# Fitting a helical minibinder to the loops of a plant F-box protein

The surface this binder covers is made almost entirely of loops, with aromatic side chains lying among charged ones and a tyrosine contributed by a strand. It belongs to F-box protein At2g02240-like, from lamiids, and the sequence used here may be just one domain of that protein.

Target sequence: MVYTINARDLVISHGNDPRYWKWHTDVPSGFEVAELVEVCWFDIRASVPARDLPRGSSYSTYLVFKLSAKPRGLEKATASVRFSEEKAKGTDNEGYTVSIDKSQDSKDPGIHPQPRSDGWKELNLGDFVNNRGRSSTVEARIFETSDTIWKSGIIIRGIEIRPN

Starting minibinder, 81 residues: MTFAERMRALLARLAREAGGDPDVFFERLYASLLRIEARGRFSRKDRRLLLLLQQYAERHAREGGPTIEEARRAFERQAAQ

Modelled complex:
Amino acid sequence: MVYTINARDLVISHGNDPRYWKWHTDVPSGFEVAELVEVCWFDIRASVPARDLPRGSSYSTYLVFKLSAKPRGLEKATASVRFSEEKAKGTDNEGYTVSIDKSQDSKDPGIHPQPRSDGWKELNLGDFVNNRGRSSTVEARIFETSDTIWKSGIIIRGIEIRPN
Amino acid sequence: MTFAERMRALLARLAREAGGDPDVFFERLYASLLRIEARGRFSRKDRRLLLLLQQYAERHAREGGPTIEEARRAFERQAAQ
Repeated sequence: MVYTINARDLVISHGNDPRYWKWHTDVPSGFEVAELVEVCWFDIRASVPARDLPRGSSYSTYLVFKLSAKPRGLEKATASVRFSEEKAKGTDNEGYTVSIDKSQDSKDPGIHPQPRSDGWKELNLGDFVNNRGRSSTVEARIFETSDTIWKSGIIIRGIEIRPN
Repeated sequence: MTFAERMRALLARLAREAGGDPDVFFERLYASLLRIEARGRFSRKDRRLLLLLQQYAERHAREGGPTIEEARRAFERQAAQ
């Protein structure tokens, strides 16, 4: 089973402002996608009710995207997957380094995108076990909010949650 | 005066007029930025200064987040690039 959150259902910072994000249909696939024009505040979130996923199963969460011809500022970001209980405790500084675009430091093993058979890329945002109460939510997030790093050139299709 | 020098002067004036009230500062900043953007074409560097300040004002409006000093320091970091 694949649980899919389409781009329009993501919470994208500045996502409704065409100065920062352009929305269009990816013609080959028919998906409505969000293309990043340019921001400092790159921050994408999705929340999924825990009750929508089989309890007790282990899941991987992926950002599904592609890159334009000249992506910028996307070498490093922070990703996390957290339950609502973890957010409520204020322990939400935890996340881990991912790379959306190629990294110059091959000795840093951070998580890197994988090609998909459909021509898109996917990047693991985190794994979780659905072992909380039915009223819990799972939040997937990826962000880079440094005001000295301008990000551009990612095209977002959505987030997928799959059993692992 | 360069664009950066004009924007620095604007930020200083708005900070004085706001008397330390970030709601007043960012509301007036946002209005000023809209007028400035409407008037012309910008180099890439100048457009980035404009967009950075717009992002800060919009975040303040939504989250109450950045202080006046945080926005002014972010401006100076960007202007130095």

All structures and binding effects described here are computed predictions, not measurements. Each step alters the baseline, meaning the best design so far, and is compared with it.

## Helix 3 and the target's aromatic residues

Step 1 changes the binder's arginine 48 to histidine, in helix 3, and predicted affinity increases. The starting design cannot be placed reliably on the target, whereas His48 hydrogen-bonds to target Glu38 and rests against both Glu38 and Trp150. A compact, polar ring plausibly suits a spot shared by an acid and an aromatic group. His48 joins the baseline.

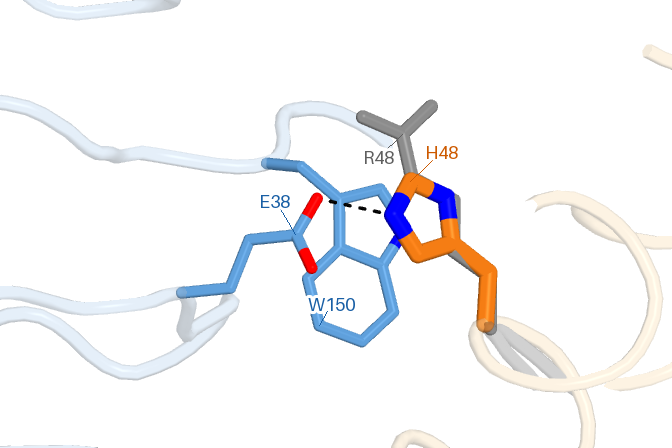
Arginine 48 to histidine, with the old side chain in gray, the new one in orange, and target Glu38 and Trp150 in blue. In every panel, a dashed line is a polar contact in that particular model; the description keeps to bonds found in a majority of the models.

Step 2 takes histidine 48 to phenylalanine, and the variant scores far below the baseline. It has no dependable binding position. Phenylalanine keeps a ring but cannot hydrogen-bond to target Glu38, which suggests that histidine's polarity matters.

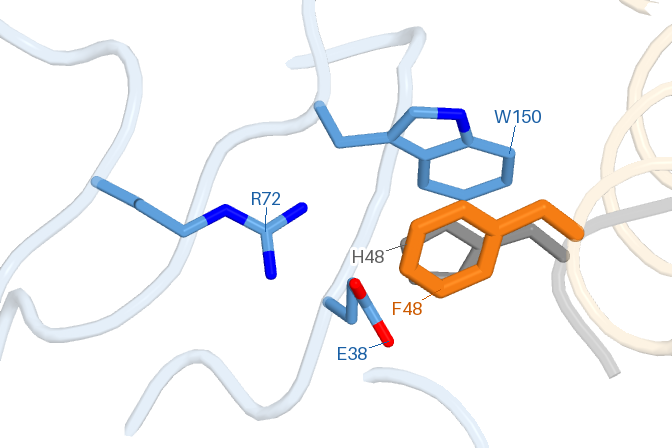
Histidine 48 to phenylalanine, with target Glu38, Arg72 and Trp150.

In step 3, leucine 51 to tryptophan is expected to reduce affinity greatly. Leu51, a turn further along helix 3, nestles against target Tyr20 and Trp150. With tryptophan the docking becomes uncertain, perhaps because the large ring lacks room.

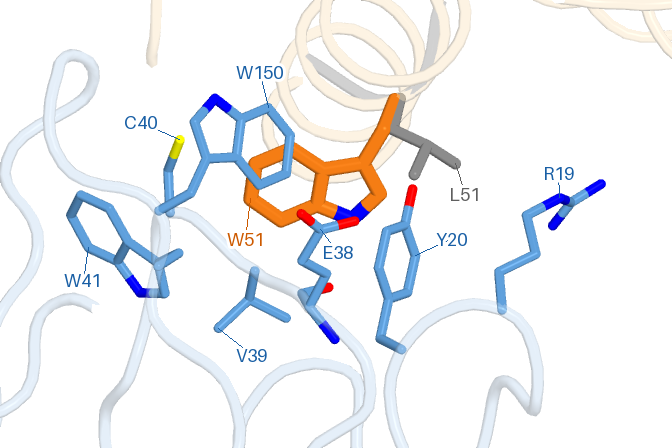
Leucine 51 to tryptophan, overlaid on the earlier pose, with target residues including Tyr20 and Trp150.

## Helices 3 and 4 across the loops

Step 4 pairs glutamine 55 to valine with glutamine 78 to leucine, and predicted affinity decreases sharply. In helix 3, Gln55 lies against target His14, Tyr20 and Val39 and hydrogen-bonds to the backbone of Cys40 and Trp41. In helix 4, Gln78 touches and hydrogen-bonds to target Trp150. Neither new side chain can form such bonds, and no reliable complex emerges, but this step cannot apportion the blame.

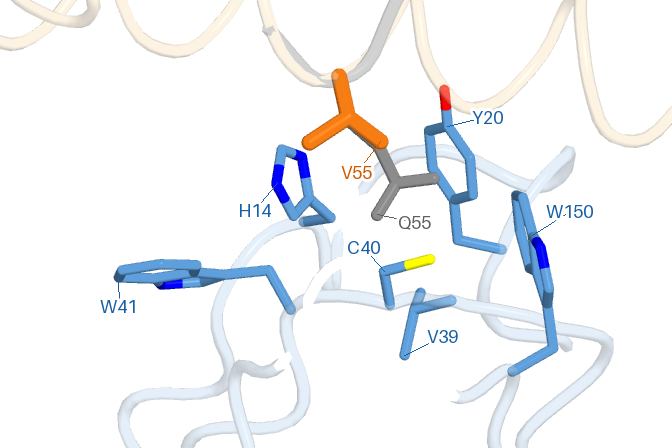
Glutamine 55 to valine, overlaid on the earlier pose, with target His14, Tyr20, Val39, Cys40, Trp41 and Trp150.

With arginine 77 to glutamine, in step 5, the design is predicted to bind much more weakly. Arg77 reaches from helix 4 to form a salt bridge with target Asp147 and lean on Thr148. The variant's placement is unresolved, possibly because neutral glutamine gives up that charge pairing.

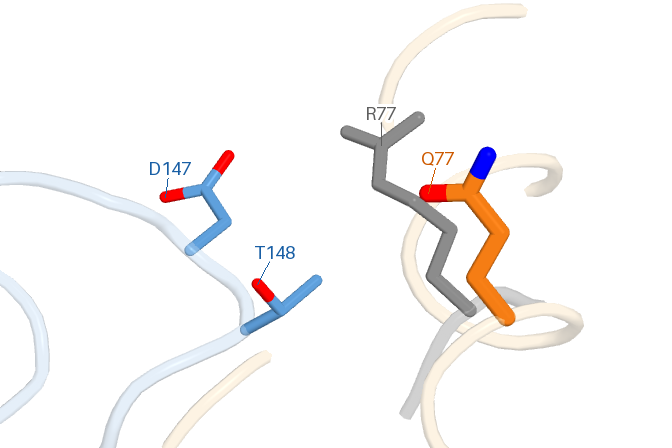
Arginine 77 to glutamine, with target Asp147 and Thr148.

Step 6 combines leucine 51 to serine with leucine 52 to methionine and scores far below the baseline. These helix 3 leucines both touch target Trp150, with Leu51 also meeting Tyr20 and Leu52 meeting Cys40. The variant finds no clear seat. Serine removes nonpolar surface and methionine adds flexibility, and either could be responsible.

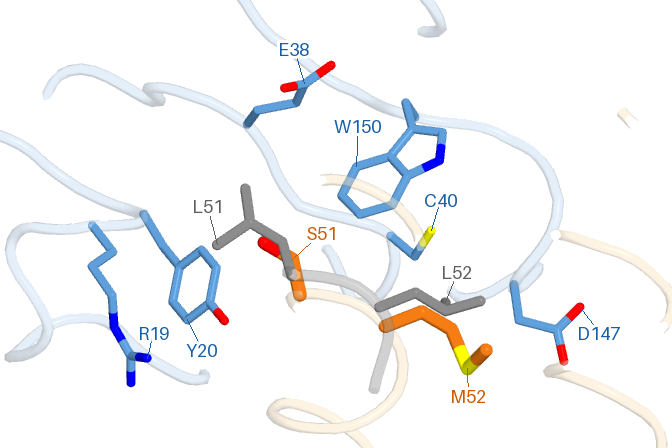
Leucine 51 to serine and leucine 52 to methionine, with target residues including Tyr20, Cys40 and Trp150.

Step 7 changes glutamine 55 to alanine, and predicted affinity decreases steeply. Alanine cannot reproduce glutamine's hydrogen bonds to the target backbone at Cys40 and Trp41, and the binding mode becomes uncertain. As with the valine variant, the likely lesson is that this site needs both reach and a polar tip.

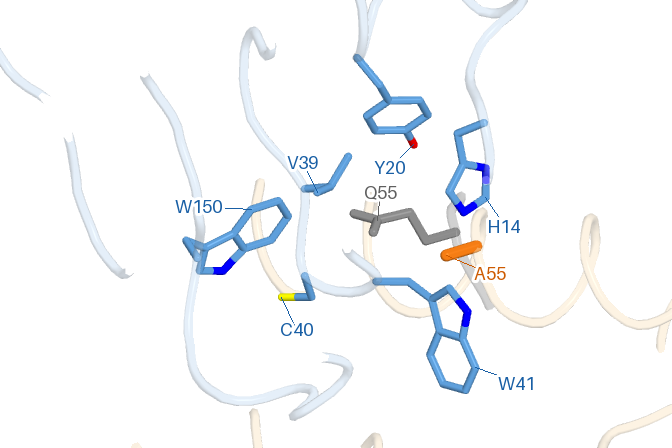
Glutamine 55 to alanine, with target residues including His14, Tyr20, Cys40 and Trp41.

Glutamine 78 to tyrosine, step 8, is expected to reduce affinity substantially. Glutamine's hydrogen bond and packing with target Trp150 give way to a complex too uncertain to interpret. Tyrosine can hydrogen-bond too, but its rigid ring may put the polar group out of position.

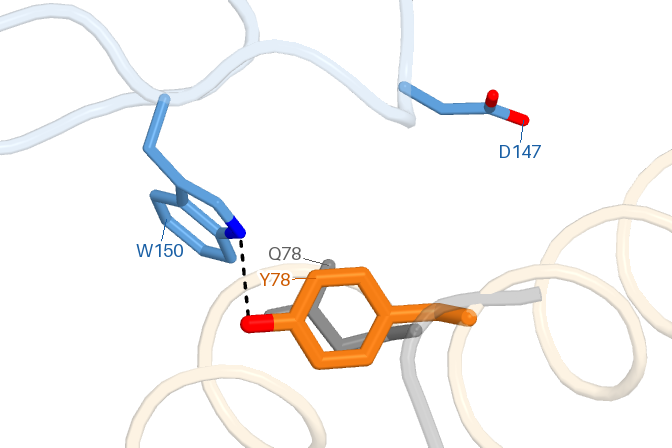
Glutamine 78 to tyrosine, with target Asp147 and Trp150.

Step 9 turns leucine 51 to glutamine, and the variant is predicted to bind more weakly. Where leucine sat against target Tyr20 and Trp150, no trustworthy arrangement remains. A polar amide is probably a poorer partner for those rings.

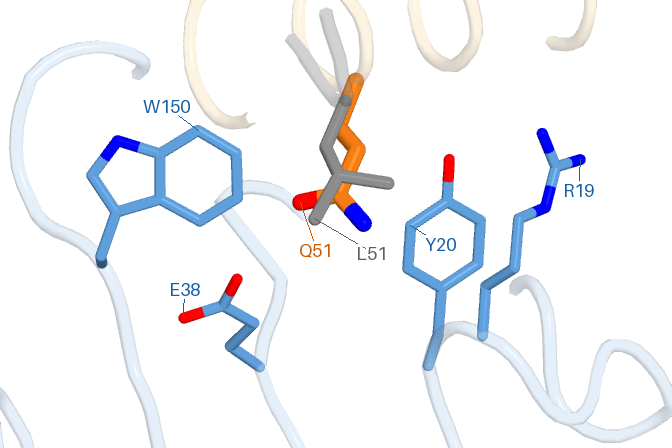
Leucine 51 to glutamine, with target Arg19, Tyr20, Glu38 and Trp150.

In step 10, glutamine 81 to serine scores below the baseline. Gln81, in the loop at the binder's C-terminus, only grazes target Thr148, and serine makes no consistent contact. So faint a contact does not readily explain the result.

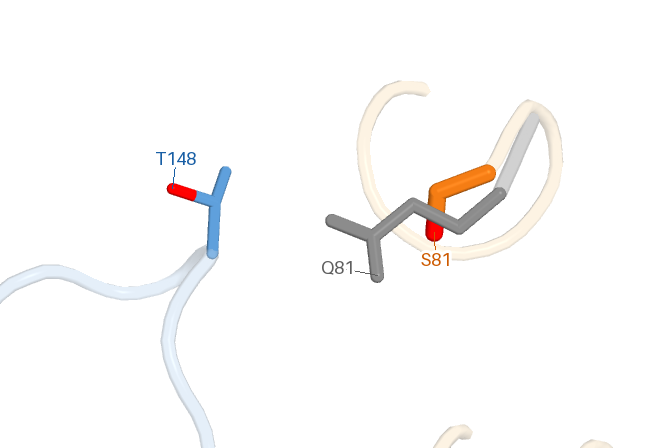
Glutamine 81 to serine, with target Thr148.

## Around the target's Arg19

Step 11 changes leucine 34 to glutamate and tyrosine 56 to isoleucine, and predicted affinity increases greatly. In helix 2, Leu34 hardly reached target Arg19, while Glu34 forms a salt bridge with it. In helix 3, Tyr56 touched and hydrogen-bonded to target Asp147, while Ile56 has no lasting target contact. Elsewhere, binder Gln81 settles against Thr148, and binder Gln54 stops packing against Arg19.

The new charge pair is an appealing explanation, but neither substitution is tested alone. Both enter the baseline.

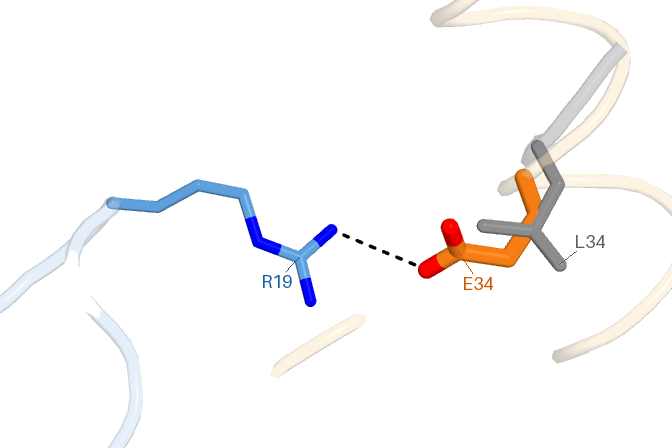
Leucine 34 to glutamate, with target Arg19.

Step 12 switches glutamate 58 to lysine, in helix 3, and the design is predicted to bind far more weakly. Glu58 contacts and hydrogen-bonds to target His14 and forms a salt bridge with Arg19, although it sits near the similarly charged Asp17. Lysine pairs with Asp17 instead, but loses His14 and brings positive charge close to Arg19. Binder Leu51 and Gln54 gain packing against Arg19, apparently too little to compensate. Satisfying His14 and Arg19 seems to matter more than satisfying Asp17.

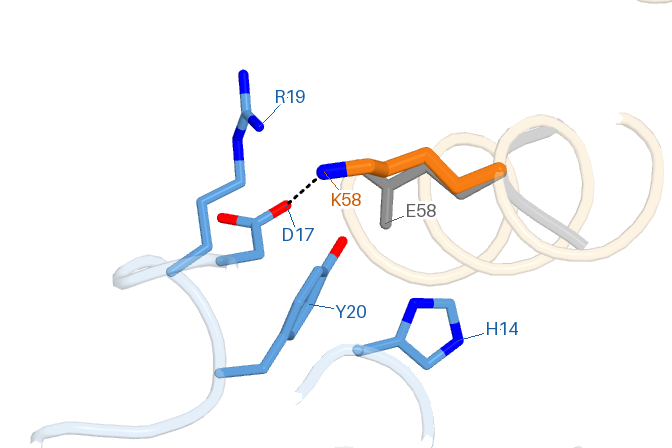
Glutamate 58 to lysine, with target His14, Asp17, Arg19 and Tyr20.

In step 13, glutamine 54 to leucine is expected to enhance affinity. This helix 3 position trades a hydrogen bond to target Arg19 for packing against it, and binder Leu51 gains contact with Arg19 and Glu38. Arginine has a hydrocarbon stem as well as a charged tip, so with glutamates already serving the tip, a nonpolar neighbour may be more useful. Leu54 is carried forward.

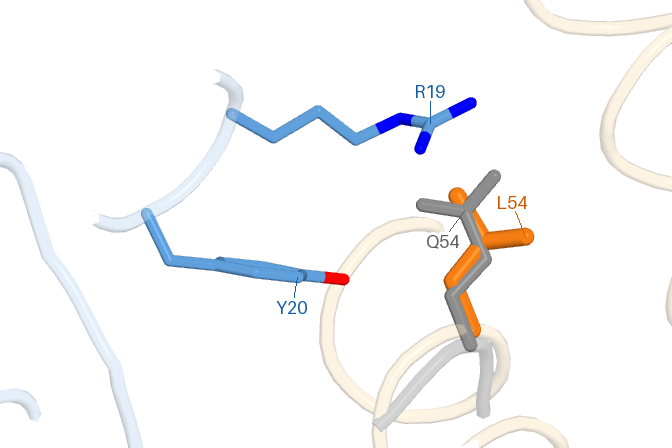
Glutamine 54 to leucine, with target Arg19 and Tyr20.

## Near the target's Glu38 and Asp147

Step 14 changes arginine 47 to leucine, in helix 3, and predicted affinity decreases markedly. Arg47 merely brushes target Glu38, yet the variant cannot be docked with confidence. The direct contacts do not account for a loss this large.

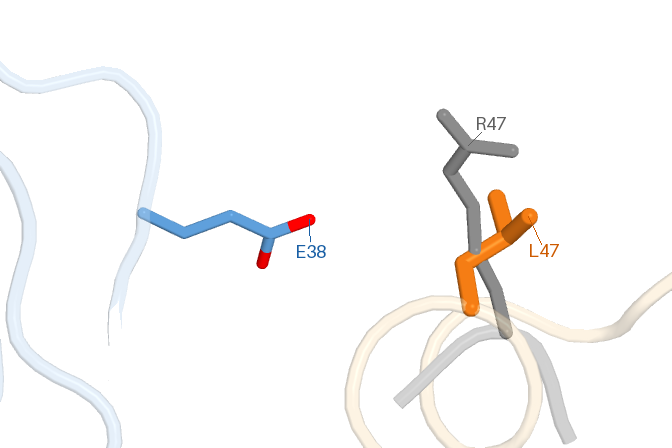
Arginine 47 to leucine, overlaid on the earlier pose, with target Glu38.

Step 15 couples leucine 51 to lysine with leucine 54 to glutamine, and the result scores far below the baseline. Leu51 fits among target Arg19, Tyr20, Glu38 and Trp150, with a backbone hydrogen bond to Tyr20. Lysine keeps only the packing against Trp150 and adds a salt bridge to Glu38. Gln54 just skims Arg19 and Tyr20, where leucine lay against Arg19. Binder Tyr30 gains a hydrogen bond to Arg19, and binder Gln55 exchanges its bond to the Trp41 backbone for one to the Glu38 backbone.

Undoing step 13 presumably explains part of the drop. Its size hints that the new salt bridge is also a poor exchange for Leu51's packing.

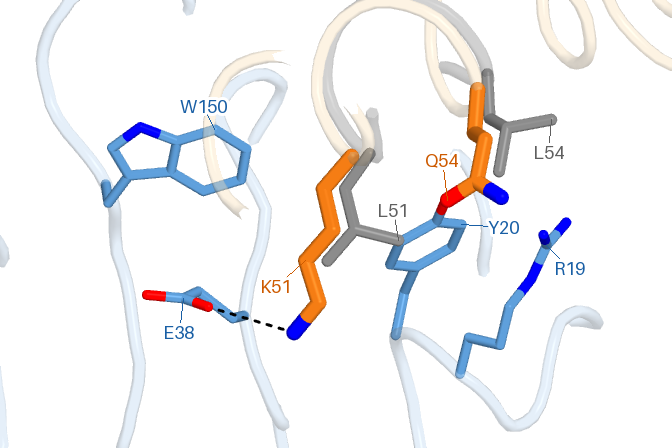
Leucine 51 to lysine and leucine 54 to glutamine, with target Arg19, Tyr20, Glu38 and Trp150.

With alanine 74 to histidine, in step 16, the design is predicted to bind much more weakly. Ala74, in helix 4, sits directly against target Asp147, and the variant has no well-defined placement. A ring may not fit where a methyl group already touches the target.

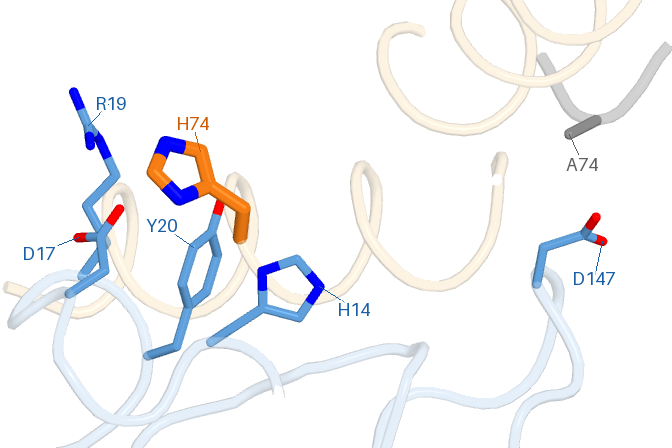
Alanine 74 to histidine, overlaid on the earlier pose, with target His14, Asp17, Arg19, Tyr20 and Asp147.

## The whole interface

The best design is the one from step 13, carrying Glu34, His48, Leu54 and Ile56. It is predicted to bind far more tightly than the starting design, and its interface is modelled with confidence.

Final sequence: MTFAERMRALLARLAREAGGDPDVFFERLYASLERIEARGRFSRKDRHLLLLLLQIAERHAREGGPTIEEARRAFERQAAQ

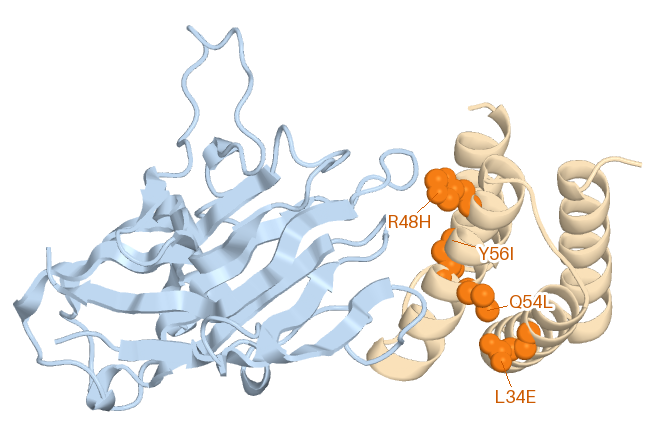
The final complex, with the target in pale blue, the binder in pale orange, and side chains that differ from the start as orange spheres.

The predictions favor an interface centred on helix 3. It needs a compact polar ring at binder position 48 for target Glu38 and Trp150, a medium-sized nonpolar residue at 51 for Tyr20 and Trp150, and glutamine at 55 to reach the target backbone. Around target Arg19, they favor negative charge at 58 and leucine at 54. Glutamate at 34 joins binder Glu37 in pairing with that arginine, though its benefit is seen only together with isoleucine at 56. On helix 4, they favor a small residue at 74 and arginine at 77 facing target Asp147, plus glutamine at 78 for Trp150.

The same predictions argue for keeping Arg47 and Gln81, despite their modest contacts. They argue against phenylalanine at 48, bulky or polar replacements at 51, short nonpolar side chains at 55, positive charge at 58, and rings at 74 or 78.